# Reading a minibinder's interface with glutathione peroxidase

The target is glutathione peroxidase from Tremellomycetes.

Target sequence: MADVYSYSLQTSKGELRLSDYKDKDILVVNVASRCGLTPQYKDLQALSEKHAGKLAVVGQPCNQFKAQEPGTDEEIVQFCEVNYGVTFPIARKGDVNGPTATPLYQYLKSHAEPPVKDIDWNFSKFLVKPGGKISWFPARSTTVSDVEAAL

Starting binder sequence: NSEQRRNLAYALLDYFLDGLYEEAERRGIDGDSPEFFELRSAGNEAFQSILMGAVARMDAAEAAQ

Here is the predicted structure of the unmutated complex.
Amino acid sequence: MADVYSYSLQTSKGELRLSDYKDKDILVVNVASRCGLTPQYKDLQALSEKHAGKLAVVGQPCNQFKAQEPGTDEEIVQFCEVNYGVTFPIARKGDVNGPTATPLYQYLKSHAEPPVKDIDWNFSKFLVKPGGKISWFPARSTTVSDVEAAL
Amino acid sequence: NSEQRRNLAYALLDYFLDGLYEEAERRGIDGDSPEFFELRSAGNEAFQSILMGAVARMDAAEAAQ
């Protein structure tokens, strides 16, 4: 039976295998460079640093929300590092909704409690607890502080 | 309710950002330049602060009723 830990991502830091993080919380965030919520990278970076031994953060650039992530994978990584000092892994750009959603996002949406049909906007978050429980934090109704309270 | 007000505030912020990029395109300004990023970031932060302040005041007024 496949579980969340059977998935991997190609990232700015190389292949990220979720099975390597079974003992940590894992935060998966779909992101964009040209969004009103893009300054949230500061809060995500601070969260990642504060909980480095307990939490792994990974960003999933996605262009599906008003085409707000138009850059190449290299441009996106550069943007995050230069403008927000991001040190957590940034995946190659990919889809999160519809039939082209990545295998990880198809799994996260269908196995979140409760299940998620469609991700609402840029900076929506899935928190994977040790053992594989998955919670969804909608972009426009939750904050990074709400995620921190659930760690 | 508070969730609806927060959602609207974030939608307004997003329209503001879209407008900045559209205007940059019309003027031939590089939307990826450091100078544009500085202005965009300043506007983003200021407008978000104003909108969230308004949301907080409306939440407080509703709670007092």

All structures and binding outcomes here are computer predictions, not measurements.

## The loop and its flanking helices

Problem: D32W replaces a binder loop aspartate that forms a salt bridge with target R34. How does it compare with the starting design, our first reference?

Solution: It ranks better and becomes the reference. W32 lies against target S33, G71, E75 and F79. The broad ring probably buries enough surface to outweigh the lost charge pair, even though binder D14 also lets go of target K66.

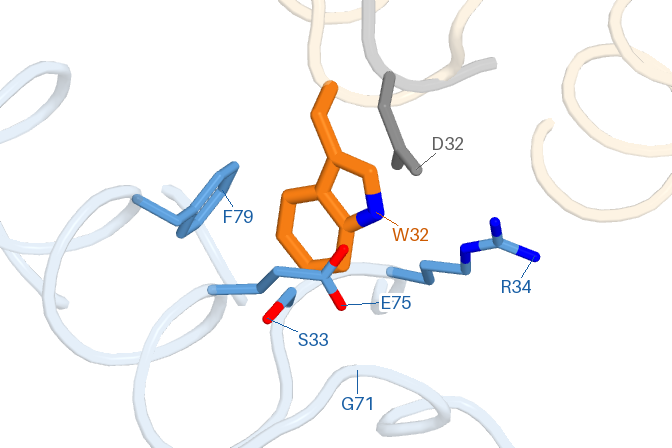
D32W with target S33, R34, G71, E75 and F79, showing the old side chain in gray, the new in orange and target residues in blue. Throughout, dashed lines are the polar contacts of just the one model drawn; some don't hold up in repeat predictions, and the text doesn't count them.

Problem: Binder E45, in helix 2, pairs with target K42. What does E45P do?

Solution: The design ranks far worse, and the reference stands. The binder cannot be placed reliably on the target. Proline lacks the backbone NH that a helix uses for hydrogen bonding, so it may distort helix 2.

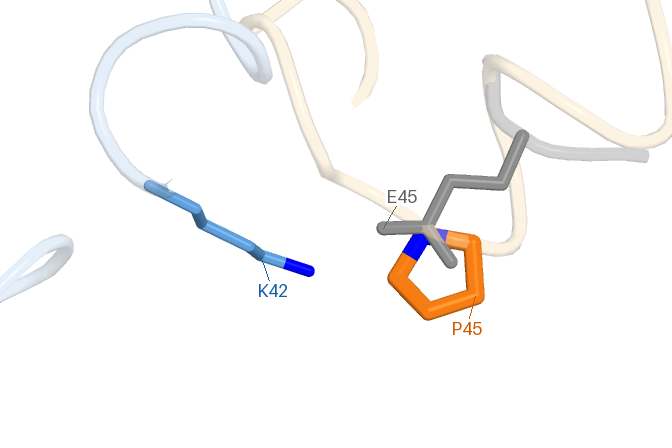
E45P laid onto the reference's pose, with target K42.

Problem: D18E+G31V lengthens a helix 1 acid that pairs with target K66 and replaces a loop glycine with no lasting target contact. How does the pair fare?

Solution: It ranks better, and both swaps are kept. E18 only grazes target K66, and V31 only brushes target R34. Binder E25 gains a salt bridge to target R34, while binder D14 leaves target W121 and binder E45 leaves target K42. The new bridge may help, but neither swap can be credited alone.

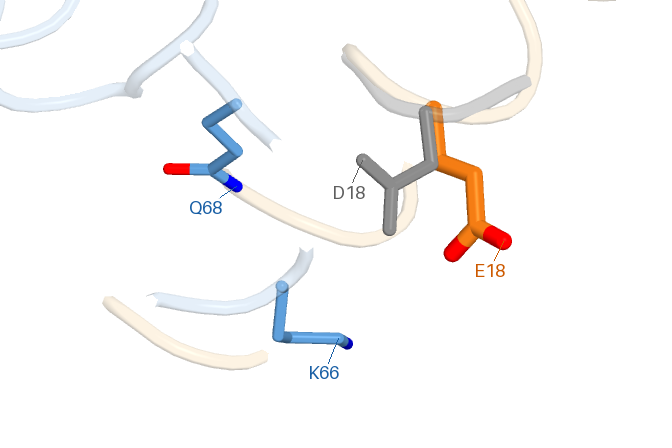
D18E with target K66 and Q68.

Problem: Binder I50, in helix 2, makes no consistent contact with the target. Does I50T matter?

Solution: The ranking is about the same, and the reference keeps I50. Threonine finds no steady partner either, which probably explains the indifference.

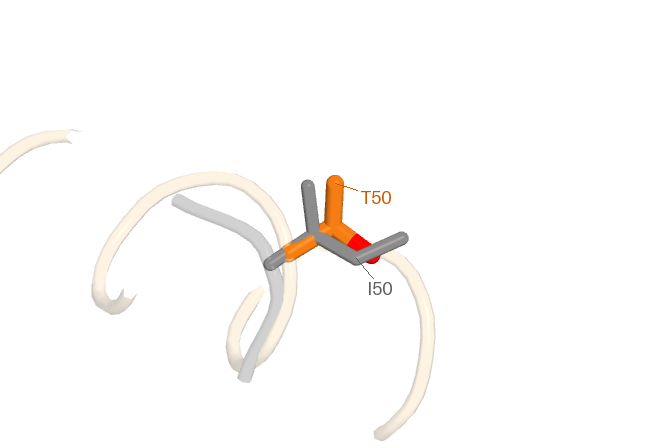
I50T, with no target residue near enough to draw.

## Around target R34 and F79

Problem: In helix 2, binder F37 rests on target F79, N83 and Y84, and binder R40 hydrogen-bonds to the backbone of target C35. What follows from F37M+R40V?

Solution: This design ranks far worse and is set aside. M37 reaches only target F79, and V40 has no regular target contact. Losing both the ring and the long hydrogen-bond donor probably costs more than binder S41 and N44 recover through new hydrogen bonds.

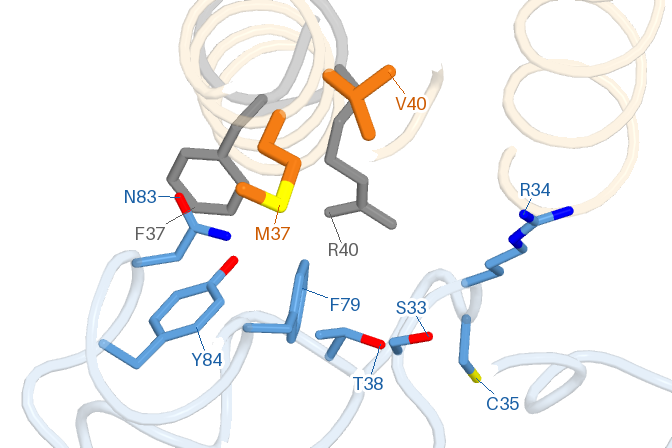
F37M+R40V with target S33, R34, C35, T38, F79, N83 and Y84.

Problem: Binder Y21, in helix 1, lies against target R34. How does Y21R rank?

Solution: Far worse, so Y21 stays. No dependable pose emerges from which to read contacts. Plausibly arginine cannot supply the ring's packing surface, and its positive charge may also repel target R34.

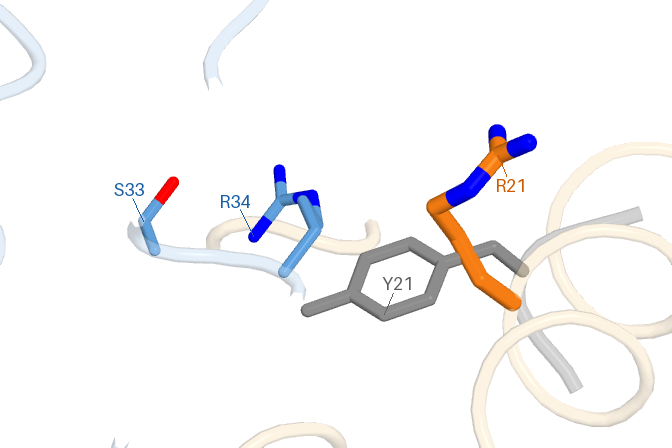
Y21R with target S33 and R34.

Problem: F37L+N44L changes two helix 2 residues. Binder F37 touches target F79, N83 and Y84, while binder N44 sits against target G36 and P39, hydrogen-bonding to the glycine's backbone. What do two leucines do?

Solution: The design ranks about level with the reference and is not carried forward. L37 retains only target F79, and L44 only target P39. New helix 1 contacts, including a hydrogen bond from binder D14 to target Q68, may compensate. Because L37 sheds the same contacts as M37, suspicion for that earlier drop shifts toward R40V, though no design isolates it.

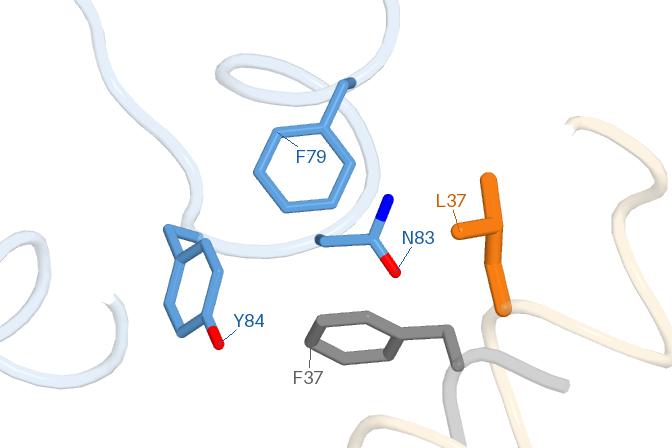
F37L with target F79, N83 and Y84.

## Along helix 1

Problem: Binder A11, in helix 1, has no regular partner on the target. What happens with A11D?

Solution: The swap ranks better and joins the reference. D11 forms a salt bridge with target R140, which now also pairs with binder D14 and lies against binder Y10. The added acid seems to gather this flexible arginine into a cluster of favorable contacts.

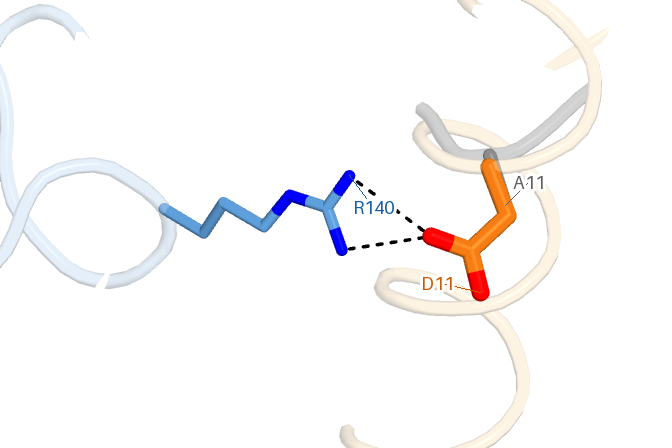
A11D with target R140.

Problem: Binder L13, in helix 1, covers target G36. How does L13E compare?

Solution: It ranks worse, and leucine is retained. E13 still touches target G36, but binder N44 loses its packing and hydrogen bond there. Glycine offers no countercharge, so partly burying a carboxylate against it is probably costly.

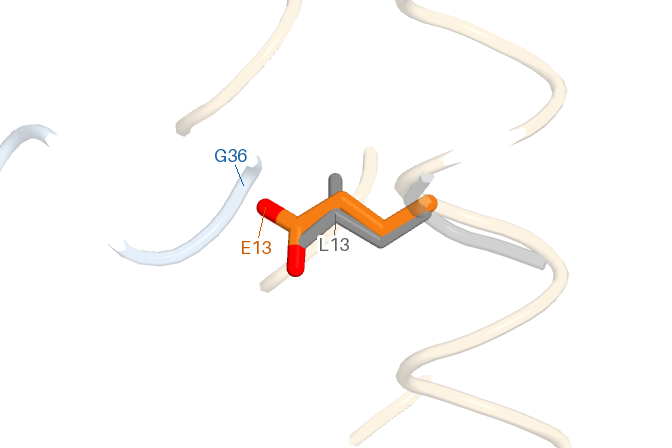
L13E with target G36.

Problem: Binder D14, in helix 1, hydrogen-bonds to target Q68 and the backbone of target G36, and pairs with target R140. What is the effect of D14I?

Solution: A far worse ranking leaves the reference unchanged. The prediction settles on no trustworthy pose. Isoleucine's side chain can form neither hydrogen bonds nor salt bridges, so it likely removes a central polar anchor.

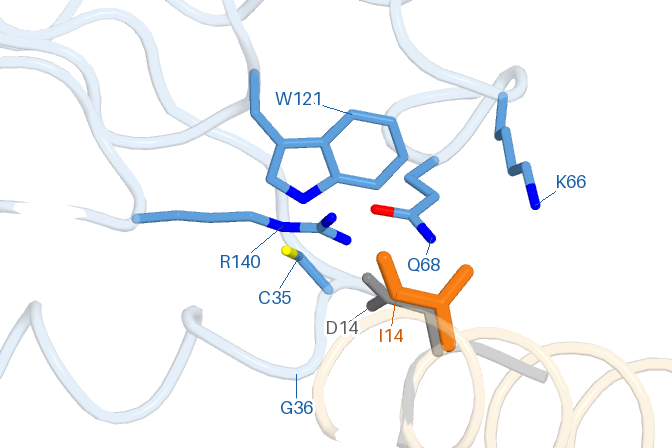
D14I laid onto the reference's pose, with target C35, G36, K66, Q68, W121 and R140.

Problem: Y21H exchanges the helix 1 ring that leans on target R34 for a smaller one. Where does it rank?

Solution: It ranks far worse and is dropped. H21 still meets target R34, while binder R40 shifts its backbone hydrogen bond from target C35 to S33. These contacts hardly explain so large a fall, though the size and shape of tyrosine's ring may matter.

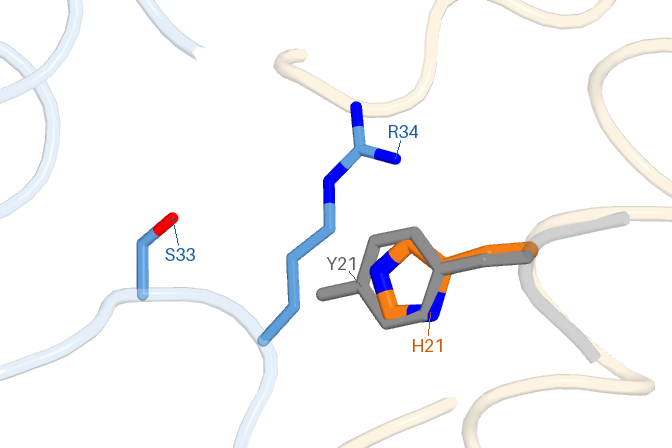
Y21H with target S33 and R34.

Problem: D14H+R40W puts a ring on each helix. Binder D14 links target G36, Q68 and R140, and binder R40 bonds to the backbone of target C35. What results?

Solution: The pair ranks far worse, and neither swap is kept. H14 holds target Q68 and touches target K66, but gives up the other links. W40 lies on target R34 and C35 without the hydrogen bond. Added bulk apparently cannot replace these polar contacts, although each swap's share is unknown.

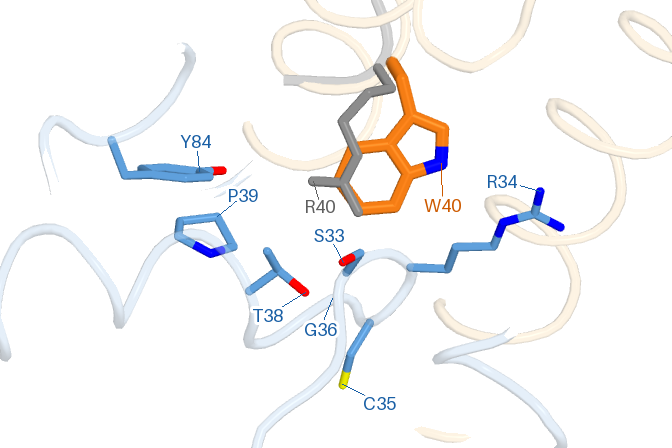
R40W with target S33, R34, C35, G36, T38, P39 and Y84.

Problem: Binder Y15, in helix 1, just skims target K66, and binder F47, in helix 2, has no persistent target contact. How does Y15D+F47V fare?

Solution: It ranks better, and both swaps enter the reference. D15 forms a salt bridge with target K66, as does binder E18, while V47 remains without a partner. Flanking the lysine with acids is the likeliest benefit, but a contribution from F47V cannot be excluded.

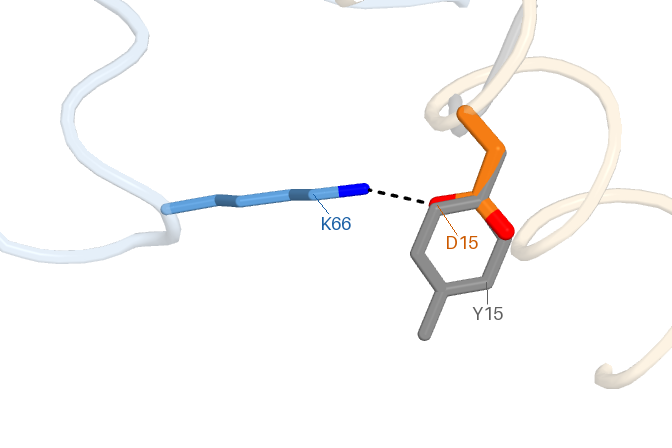
Y15D with target K66.

Problem: D14R+W32Y alters the helix 1 acid that engages target G36, Q68 and R140, and the loop ring that spans target S33, G71, E75 and F79. What is the outcome?

Solution: The design ranks far worse and is discarded. R14 touches target K66 and W121 but brings positive charge close to target K66 and R140, and binder D15 loses its salt bridge. Y32 reaches only target E75. Repulsion and reduced loop packing may both contribute.

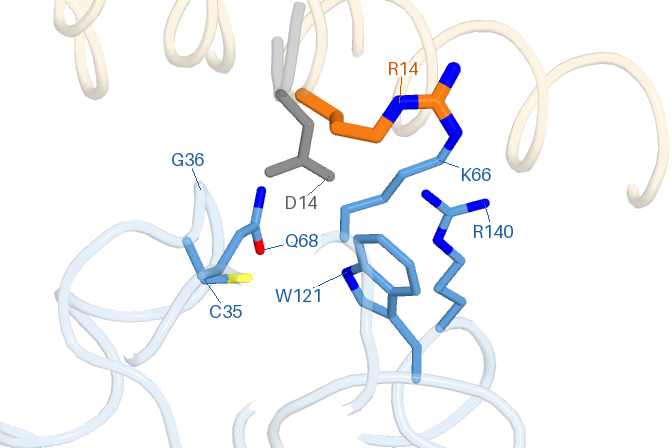
D14R with target C35, G36, K66, Q68, W121 and R140.

## The target stretch from S33 to P39

Problem: Binder N44, in helix 2, nestles against target G36 and P39 and bonds to the glycine's backbone. What does N44H change?

Solution: The ranking gets worse, so N44 remains. H44 keeps those contacts, while binder L17 meets target C35 and binder R40 moves its hydrogen bond from target C35 to S33. The cause is unclear. Leucine is tolerated here alongside F37L, so the rigid ring may matter more than size alone.

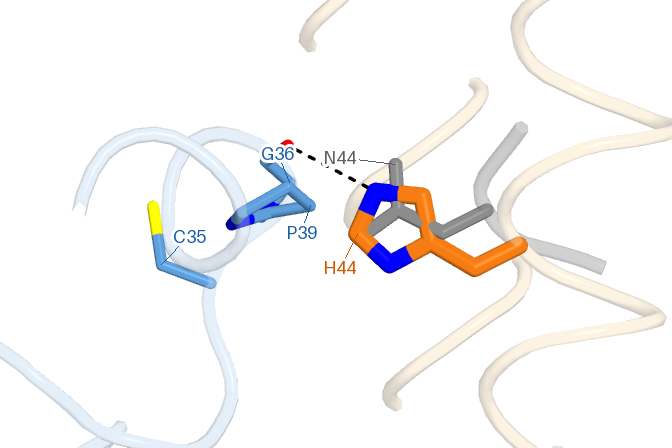
N44H with target C35, G36 and P39.

Problem: Y21Q puts an amide in place of the helix 1 ring beside target R34. How does that compare?

Solution: It ranks far worse and is not adopted. Q21 both touches and hydrogen-bonds to target R34, and binder R40 switches from the backbone of target C35 to that of target R34. A new hydrogen bond seems a poor substitute for tyrosine's broad, rigid face.

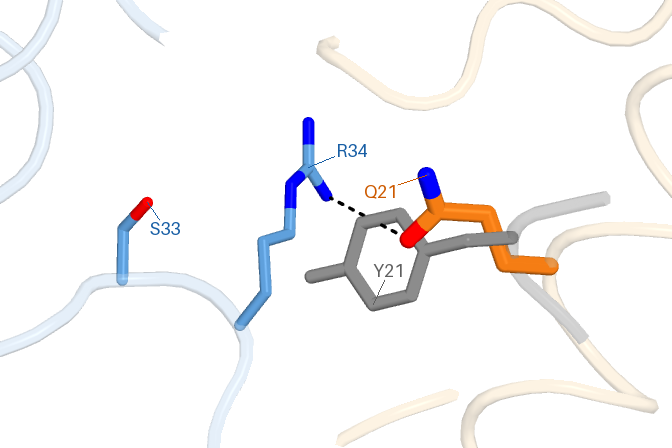
Y21Q with target S33 and R34.

Problem: N44H+S49R changes the helix 2 asparagine on target G36 and P39, plus a serine in that helix with no stable target contact. What do they do together?

Solution: Together they rank worse, and the reference holds. R49 finds no lasting partner, and the contacts shift as with N44H alone, suggesting that histidine accounts for the decline.

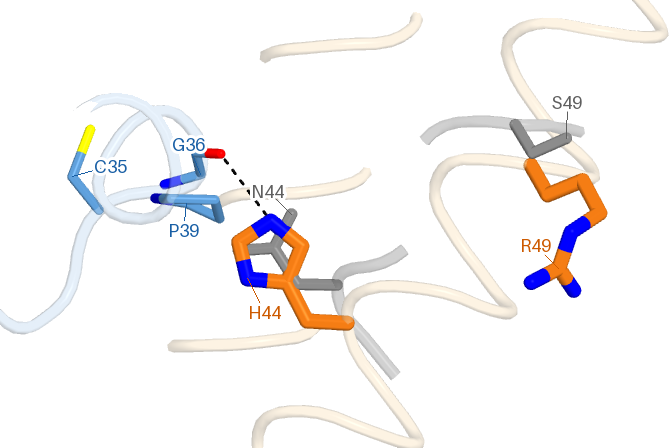
N44H+S49R with target C35, G36 and P39.

Problem: Y21I sets a branched hydrocarbon where the helix 1 tyrosine meets target R34. Where does this design land?

Solution: It ranks far worse, leaving tyrosine in place. I21 still touches target R34, but binder D14 trades target R140 for K66, and binder R40 trades target C35 for S33. Hydrophobic contact alone appears insufficient, and tyrosine may help seat the wider interface.

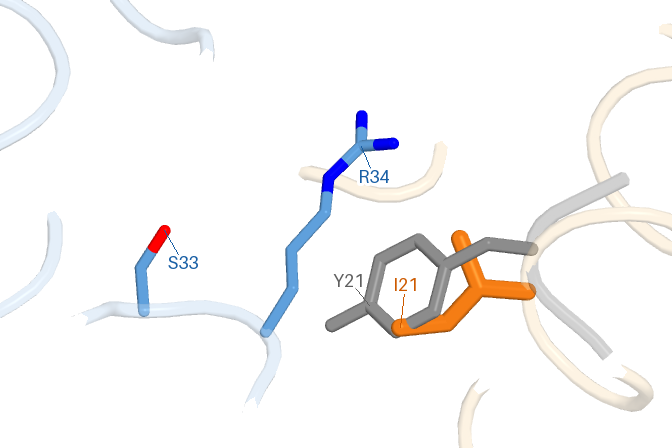
Y21I with target S33 and R34.

Problem: E18D+F37S shortens the helix 1 acid paired with target K66 and replaces the helix 2 ring on target F79, N83 and Y84. How does it rank?

Solution: Far worse, and both swaps are left behind. D18 preserves the salt bridge, whereas S37 makes only glancing contact with target N83. Uncovering the target's aromatic patch is the likelier cause, though neither swap is tested alone.

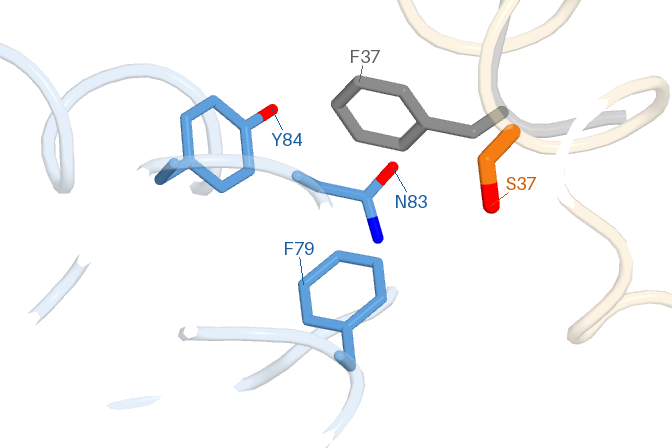
F37S with target F79, N83 and Y84.

## The whole interface

The best design carries A11D+Y15D+D18E+G31V+D32W+F47V. It ranks far better than the start, and its interface is predicted with confidence.

Final binder sequence: NSEQRRNLAYDLLDDFLEGLYEEAERRGIDVWSPEFFELRSAGNEAVQSILMGAVARMDAAEAAQ

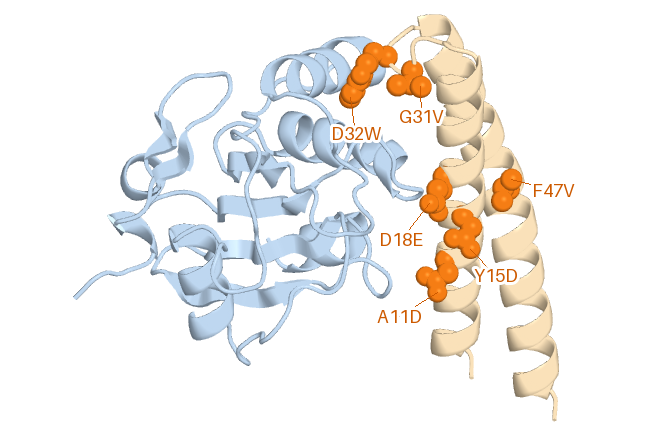
The final complex, with the target in pale blue, the binder in pale orange and side chains that differ from the start as orange spheres.

The predictions favor an acidic face on helix 1, with binder D11 and D14 meeting target R140, binder D15 and E18 meeting target K66, and binder E25 meeting target R34. Binder D14 appears central, since it also hydrogen-bonds to target G36 and Q68.

They also favor broad rings: binder Y21 against target R34, binder W32 across target S33, G71, E75 and F79, and binder F37 on target F79, N83 and Y84. Nonpolar binder L13 covers target G36, while binder R40 and N44 hydrogen-bond to the backbone of target C35 and G36. Leucines at binder positions 37 and 44 are tolerated together, and position 50 accepts threonine.

For predicted binding, the binder swaps to avoid are proline at 45, glutamate at 13, histidine at 44, and those that remove the acid at 14 or the tyrosine at 21. Paired swaps also caution, less directly, against a small polar residue at 37 and against giving up the arginine at 40.